Q: The target is an acylphosphatase from Bacillota: MFRLFKKKEKIKRELPPGTIRKEFHFEGNVQNIGFRFEVQSHAMPLGITGYAKNNDDGSVTAELQGSEKNINKVIKSLQNINRIQIDSMTEKEIPLDYYENDFYILY

The starting nanobody, numbered sequentially along its chain, is: EVQLVESGGGLVQPGRSLTLSCAASGFTFPIYFMGWYRQAPGKQRELVAAIVGDRPSYADSVKGRFTISRDNAKNSIYLQMNSLRPEDTALYYCAAGALRDDKLYWGQGTQVTVSS

Modelled complex:
Amino acid sequence: MFRLFKKKEKIKRELPPGTIRKEFHFEGNVQNIGFRFEVQSHAMPLGITGYAKNNDDGSVTAELQGSEKNINKVIKSLQNINRIQIDSMTEKEIPLDYYENDFYILY
Amino acid sequence: EVQLVESGGGLVQPGRSLTLSCAASGFTFPIYFMGWYRQAPGKQRELVAAIVGDRPSYADSVKGRFTISRDNAKNSIYLQMNSLRPEDTALYYCAAGALRDDKLYWGQGTQVTVSS
């Protein structure tokens, strides 16, 4: 069984000015509907790193790191997907990760 | 039983092309995500290209050189890799997930080696 793991090689990254990291908590019809795959696929082209994880209570936690404008683009794209219903979304800014280089789906 | 079968890897010279194929079977729900990841020795596995629903996306490192495509009738995806570079050397994995299945399934991987 292969889960995405951060592996042994860690290279500290030079992050662009204005890089922030946000933790999001999504409630609604957000599991078993491809939501984490949508987060990843919208984040990847914008250079956003982080992860999306299903929680046991049916919610999703995601951490997104990148420019605030690009993070907002990802969120807006997710809100425009008709089959995904986000009933509640909370966010908070959290410390940067200088070693993360991709967007992962966690289980 | 879910199966993902990759093929098309091999040893090629820089600047050449390869096409990877991946066929999926055994899913009880429609496949929503199909993609290619790669892992070079000593590096993290990274997403290279994916189709989510019917929308392709690419890592910056491969844009313009790699093209992902899907044959929905065969539940298969392809990765056309052009202008290959030594840094593309990696074990390439096919991955797939269905809407209702909260699990990402993986193939065994196919080796791509780019060396002069």

A: Every structure here is a computed model of target and binder, and every outcome is a prediction from such models, not a measurement.

Q: What does Ser57Asn/Leu104Tyr, in the binder's CDR2 and CDR3 loops, do?

A: It is predicted to bind worse, so the starting design remains the current lead. Ser57 rests against target Pro45, while Leu104 meets target Phe37 and hydrogen-bonds through its backbone to target Tyr107. Both replacements are larger and may crowd these spots, but the variant cannot be placed reliably.

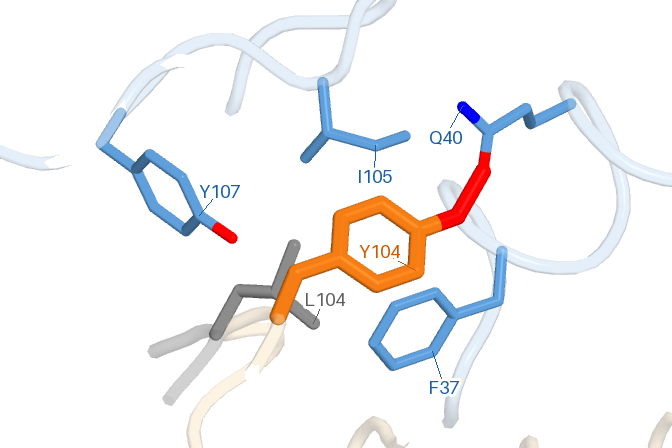
Leu104Tyr near target Phe37 and Tyr107, with the old side chain gray, the new one orange and target residues blue. Each close-up shows one of several predicted models, with close polar atoms joined by dashes; the discussion ignores those that don't recur across predictions.

Q: And Arg55Tyr/Gly97Phe/Lys103Tyr, in the same two loops?

A: The modelled interaction gets much weaker. Arg55 forms a salt bridge with target Glu38 and hydrogen bonds with target Ser41 and His42, a network that uncharged tyrosine cannot fully reproduce. Gly97 and Lys103 only graze target Phe37 and Tyr107, respectively. With three new rings and no dependable structure, the cause stays open.

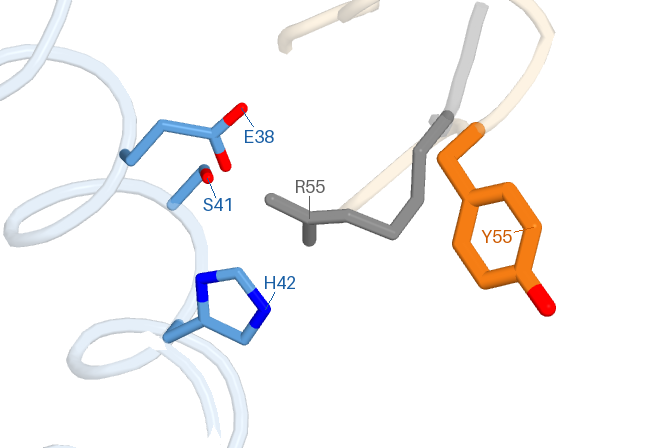
Arg55Tyr beside target Glu38, Ser41 and His42.

Q: How does Ser57Ala/Asp101Gln fare?

A: It comes out ahead in the prediction and becomes the current lead. Ala57 sits against target Ser41, where serine met Pro45. In CDR3, Asp101 has no steady partner, but Gln101 lies along target Gly34, Arg36 and Phe37 and hydrogen-bonds to the target backbone at Phe35 and Arg36. That foothold plausibly helps, though alanine may contribute too.

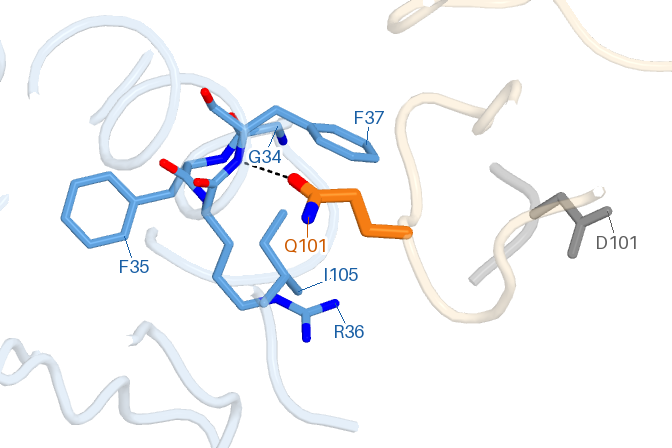
Asp101Gln with target Gly34, Phe35, Arg36 and Phe37.

Q: What about Tyr32Glu/Ala57Gln/Arg100Tyr, spanning all three CDRs?

A: This trial falls far behind in the prediction. Tyr32 hydrogen-bonds to target Glu38 and Arg83, Ala57 touches target Ser41, and Arg100 leans on target Asn32. Glutamate might be repelled by target Glu38, and glutamine might not fit where alanine does, but the new arrangement is uncertain.

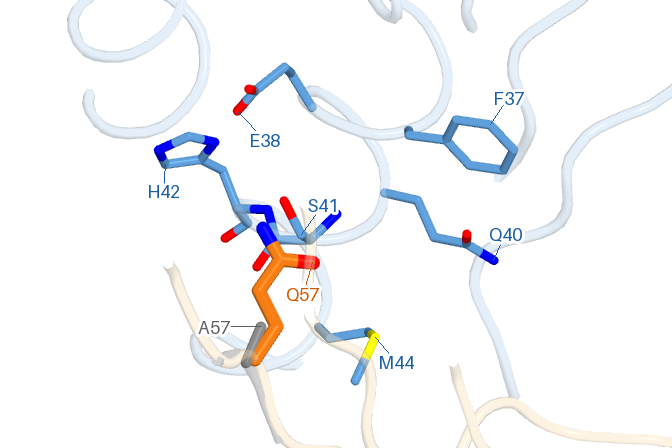
Ala57Gln near target Gln40, Ser41 and Met44.

Q: What happens with Val52Phe alone, in CDR2?

A: It is predicted to destabilize the complex severely. Val52 nestles against Phe37, Glu38 and Ser41 on a target helix. No convincing placement emerges for the variant, which suggests that a space suited to compact valine cannot take an aromatic ring.

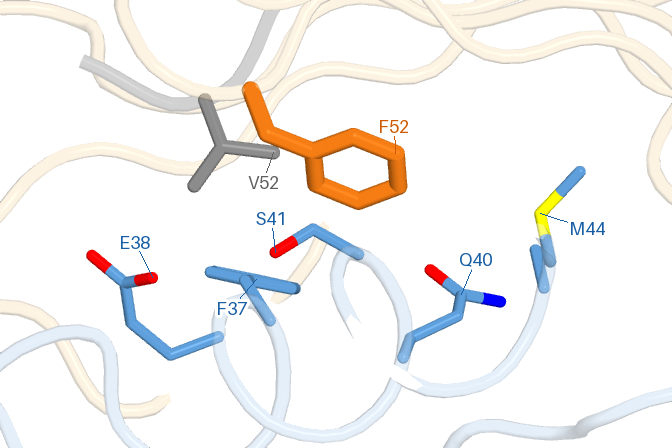
Val52Phe facing target Phe37, Glu38 and Ser41.

Q: And Leu99Glu/Gln101Asp, both in CDR3?

A: The pair is predicted to bind much more weakly. Leu99 lies against target Ile33 and shares a backbone hydrogen bond with target Gly34, while Gln101 holds the adjoining stretch. The new contacts are unclear. A charge beside nonpolar isoleucine could be costly, but this trial cannot separate the two substitutions.

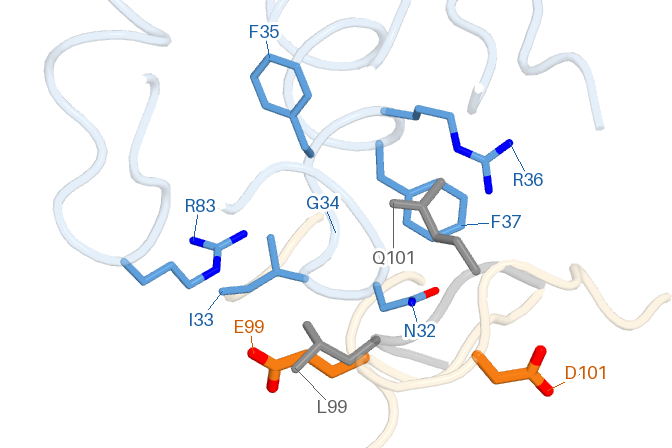
Leu99Glu/Gln101Asp with target Ile33, Gly34 and Arg36.

Q: What comes of Tyr32Gln/Ala59Ile/Gln101Tyr?

A: The modelled interaction weakens sharply. The binder gives up a ring lying against target Gly34 and Arg83, enlarges a CDR2 alanine touching target Met44, and loses the amide that bonds to the target backbone. Any of these could matter, and the model is too uncertain to say which.

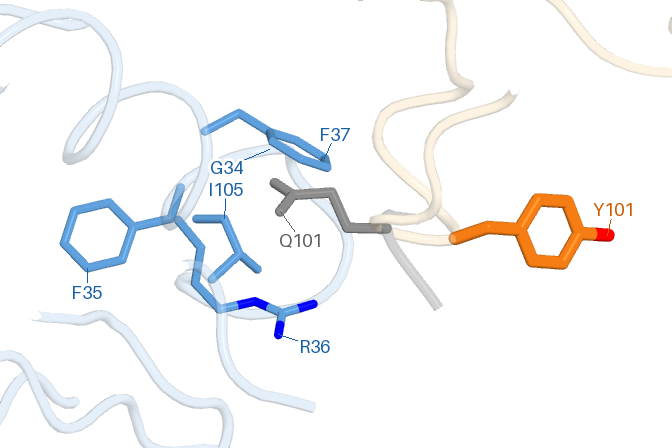
Gln101Tyr near target Gly34, Arg36 and Phe37.

Q: What does Lys103Gln do by itself?

A: Predicted binding is essentially unchanged, and the current lead keeps lysine. Either side chain only brushes target Tyr107, so the positive charge seems dispensable here.

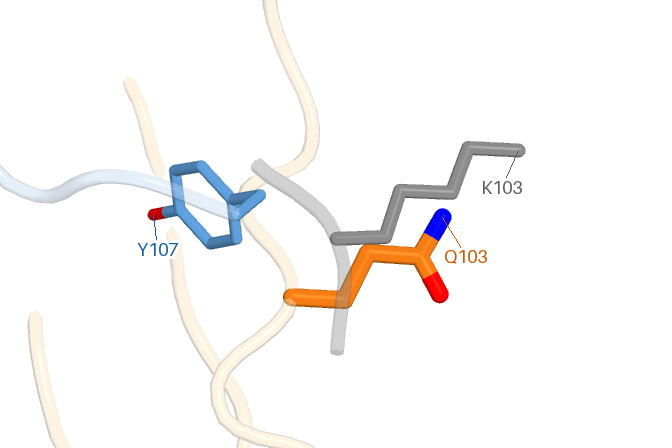
Lys103Gln beside target Tyr107.

Q: How about Ala57Glu/Leu99Ile/Gln101Asp?

A: It comes out far behind in the prediction. A longer, charged side chain replaces alanine at target Ser41, the residue against target Ile33 now branches nearer its backbone, and an acid replaces the amide by target Arg36. Crowding at binder position 57 or 99 is possible, though no trustworthy structure shows it.

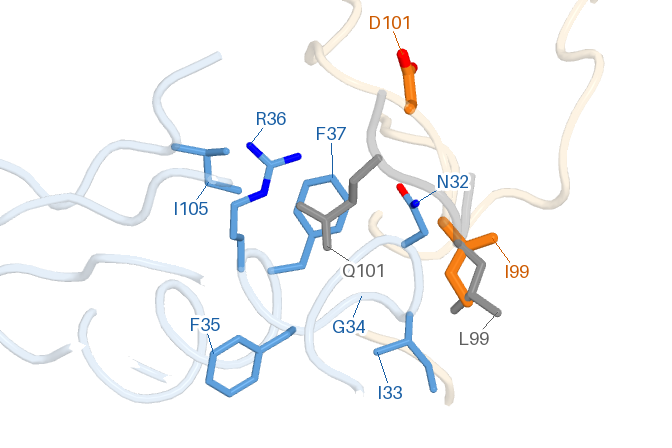
Leu99Ile/Gln101Asp near target Ile33, Arg36 and Phe37.

Q: And Leu99Met?

A: Methionine is predicted to bind more tightly and joins the current lead. It keeps leucine's contact with target Ile33 and the backbone bond to target Gly34. Elsewhere, binder Gln101 gains a hydrogen bond to target Arg36, and binder Glu46 no longer sits close to the like-charged target Asp102, although binder Gln44 loses its packing against target Tyr104. A flexible, unbranched chain may let the loop settle more comfortably.

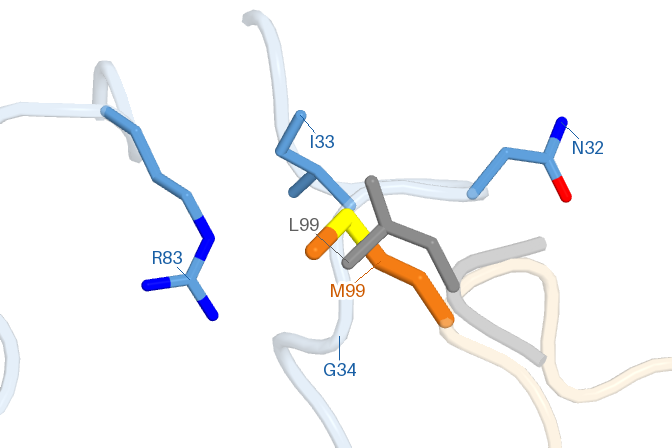
Leu99Met with target Ile33, Gly34 and Arg83.

Q: What is the effect of Tyr58Trp/Lys103Ile, in CDR2 and CDR3?

A: It is predicted to bind far worse. Before and after, position 58 only skims target Met44 and Pro45, and position 103 target Tyr107, so the local contacts do not explain it. The cost may be indirect: binder Met99 and Gln101 lose backbone hydrogen bonds to target Gly34 and Arg36, even as binder Asp102 gains a salt bridge to that arginine.

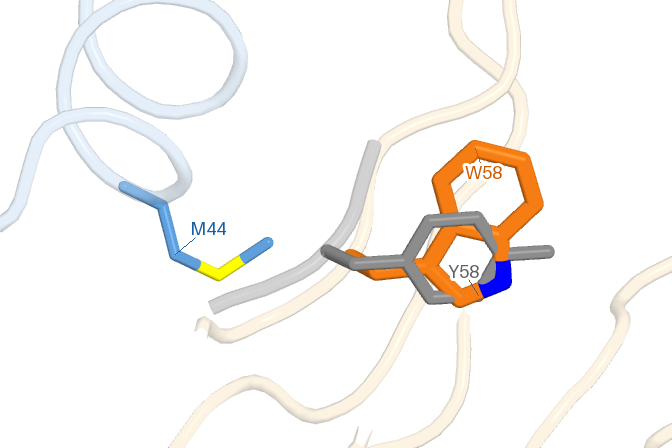
Tyr58Trp beside target Met44.

Q: Where does Asp102Val/Leu104Met, in the binder's CDR3, land?

A: Far behind the current lead in the prediction. Binder Asp102 hardly reaches target Tyr107, while Leu104 presses on target Phe37. Valine might alter the loop's shape, or methionine might cover the ring less well, but the variant has no reliable placement to check this against.

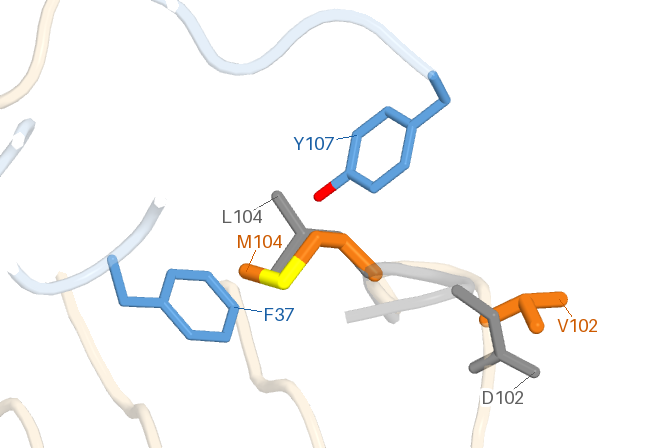
Asp102Val/Leu104Met near target Phe37 and Tyr107.

Q: What about Gly97Ala, in the same loop?

A: The modelled interaction becomes much weaker. Alanine makes fuller contact with target Phe37 than glycine does, but binder Tyr32 loses its hydrogen bonds to target Glu38 and Arg83 and its packing against that arginine. The added methyl group may act as a wedge that shifts the neighbouring loops, so a new contact need not be a gain.

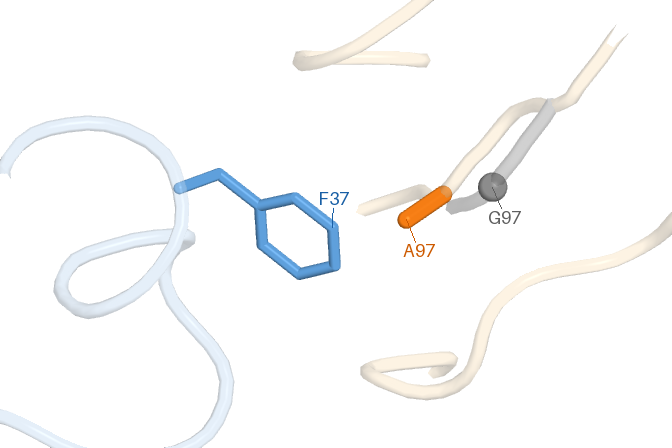
Gly97Ala beside target Phe37.

Q: And Val52Ile/Ala57Gly/Met99Leu?

A: This combination is predicted to destabilize the complex greatly. Isoleucine adds bulk where valine meets target Phe37 and Ser41, glycine removes the methyl group against that serine, and leucine undoes the earlier gain at target Ile33. All three could contribute, but the variant's contacts are unresolved.

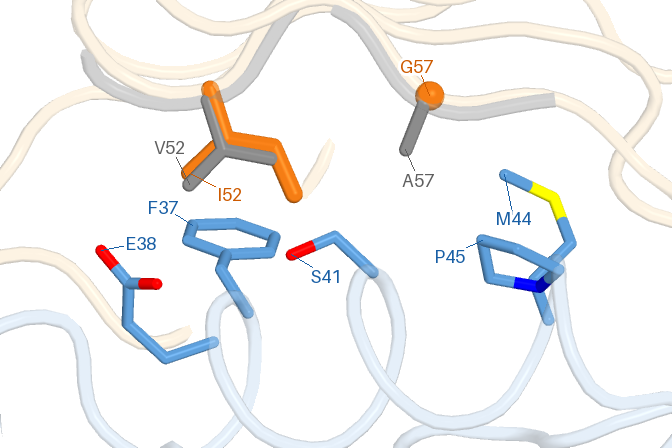
Val52Ile/Ala57Gly with target Phe37, Glu38 and Ser41.

Q: How does Met99Tyr/Asp102Val compare?

A: It is predicted to bind much more weakly. A rigid ring replaces flexible methionine at target Ile33, and the binder again loses its aspartate near target Tyr107. No clear binding arrangement emerges. Both trials containing Asp102Val fare badly, so tyrosine cannot be singled out.

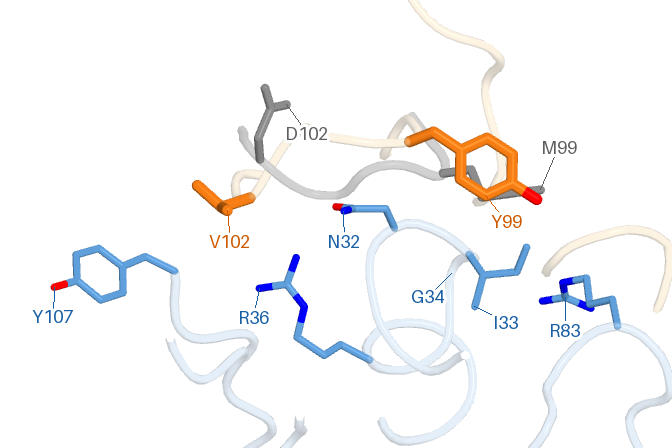
Met99Tyr/Asp102Val near target Ile33, Arg36 and Tyr107.

Q: What happens with Ala98Thr/Arg100Glu/Gln101Asp, all in CDR3?

A: The trio is predicted to stabilize the complex and is carried into the current lead. Asp101 gives up glutamine's contacts with target Gly34 but forms a salt bridge with target Arg36 and a hydrogen bond with target Tyr107. Glu100 touches target Asn32 more lightly than arginine does, and position 98 still only grazes target Phe37. The charge pairing is a plausible source of the gain. However, Asp101 has no steady contact in the starting design, so its value probably depends on its neighbours.

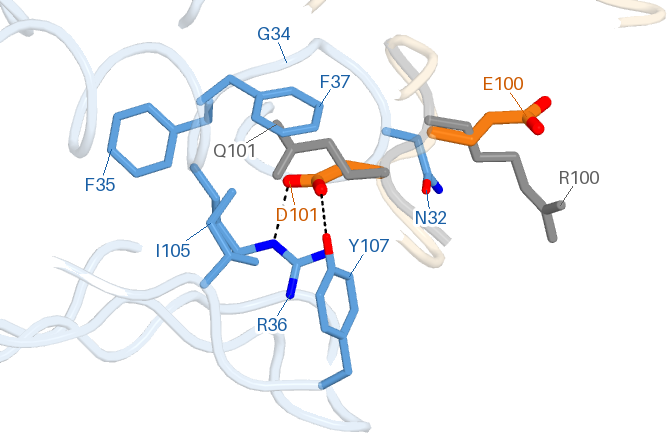
Arg100Glu/Gln101Asp with target Asn32, Arg36 and Tyr107.

Q: And Phe29Ser/Tyr32Phe/Lys103Gln, in CDR1 and CDR3?

A: The modelled interaction gets stronger, making this the current lead. Without a hydroxyl, Phe32 loses the hydrogen bonds to target Glu38 and Arg83, but it stays against target Gly34 and Arg83 and now meets target Phe37. Ring packing may outweigh the lost bonds. Position 29 has no steady contact either way, and position 103 remains marginal at target Tyr107, though indirect effects from them cannot be excluded.

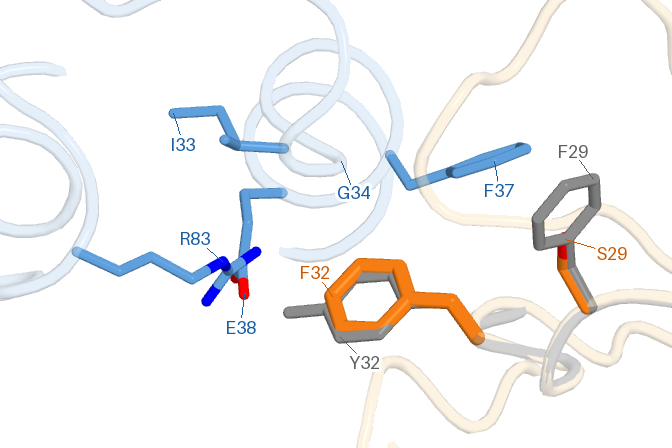
Phe29Ser/Tyr32Phe with target Phe37, Glu38 and Arg83.

Q: What does Arg55Trp/Asp102Asn do?

A: It is predicted to bind far worse. Trp55 finds no steady partner, so arginine's salt bridge to target Glu38 and hydrogen bonds to target Ser41 and His42 disappear. Binder Val52 and Ala59 also lose contact with target Glu38 and Met44, respectively. Asn102 gains hydrogen bonds to target Arg36 and Asn54, apparently too little to compensate.

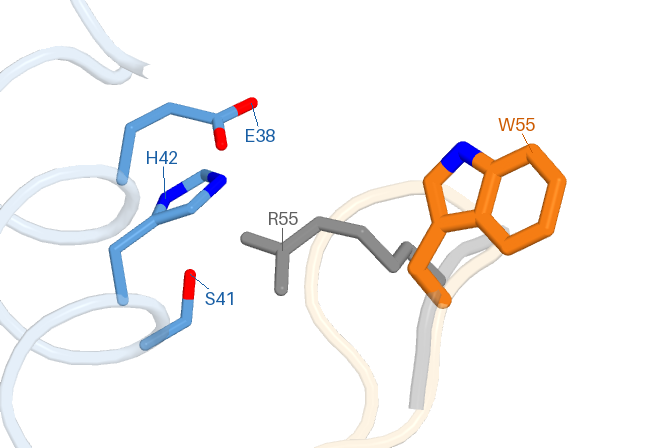
Arg55Trp near target Glu38, Ser41 and His42.

Q: And Gln103Leu?

A: Leucine comes out behind in the prediction, so glutamine stays. Both make only glancing contact with target Tyr107, which leaves the result unexplained. A position so little engaged with the target may simply suit a polar side chain.

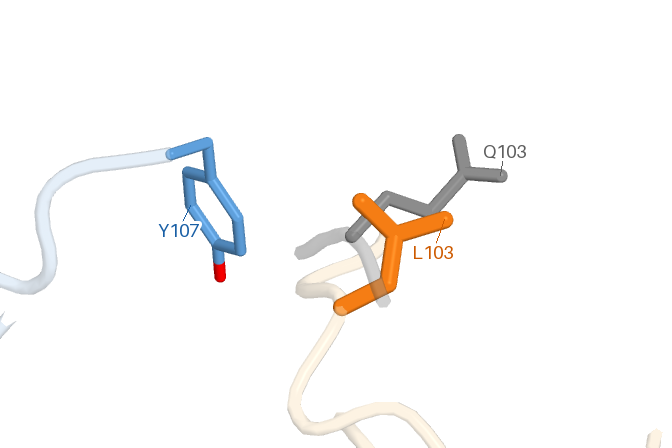
Gln103Leu beside target Tyr107.

Q: Which design is best overall?

A: The one carrying Phe29Ser/Tyr32Phe/Ser57Ala/Ala98Thr/Leu99Met/Arg100Glu/Lys103Gln, with position 101 back at aspartate. It is predicted to bind far better than the start, and its interface is modelled with confidence. Its sequence is: EVQLVESGGGLVQPGRSLTLSCAASGFTSPIFFMGWYRQAPGKQRELVAAIVGDRPAYADSVKGRFTISRDNAKNSIYLQMNSLRPEDTALYYCAAGTMEDDQLYWGQGTQVTVSS

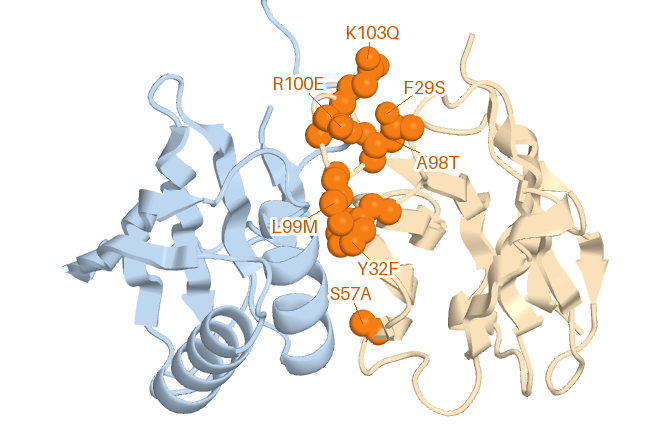
The whole final complex, with the target pale blue, the binder pale orange and side chains that differ from the start as orange spheres.

Q: What does this target want from a binder?

A: The predictions favor close nonpolar packing around target Phe37, supplied by binder Phe32, Phe33, Val52 and Leu104, with flexible Met99 against target Ile33. Two charge pairs accompany that patch: binder Arg55 with target Glu38, and binder Asp101 with target Arg36, although glutamine also serves at 101. Small Ala57 and Ala59 fit against target Ser41 and Met44. The binder's framework contributes too, with Tyr37 and Leu47 at target Gln40 and Gln44 at target Asn101.

The clearest things to avoid, each tried alone, are an aromatic ring at binder position 52, even a methyl group added to Gly97, and leucine in place of a polar residue at 103. Less certainly, because those substitutions come in groups, the predictions also disfavor aromatic replacements for Arg55, larger residues at 57 and loss of the binder's Asp102.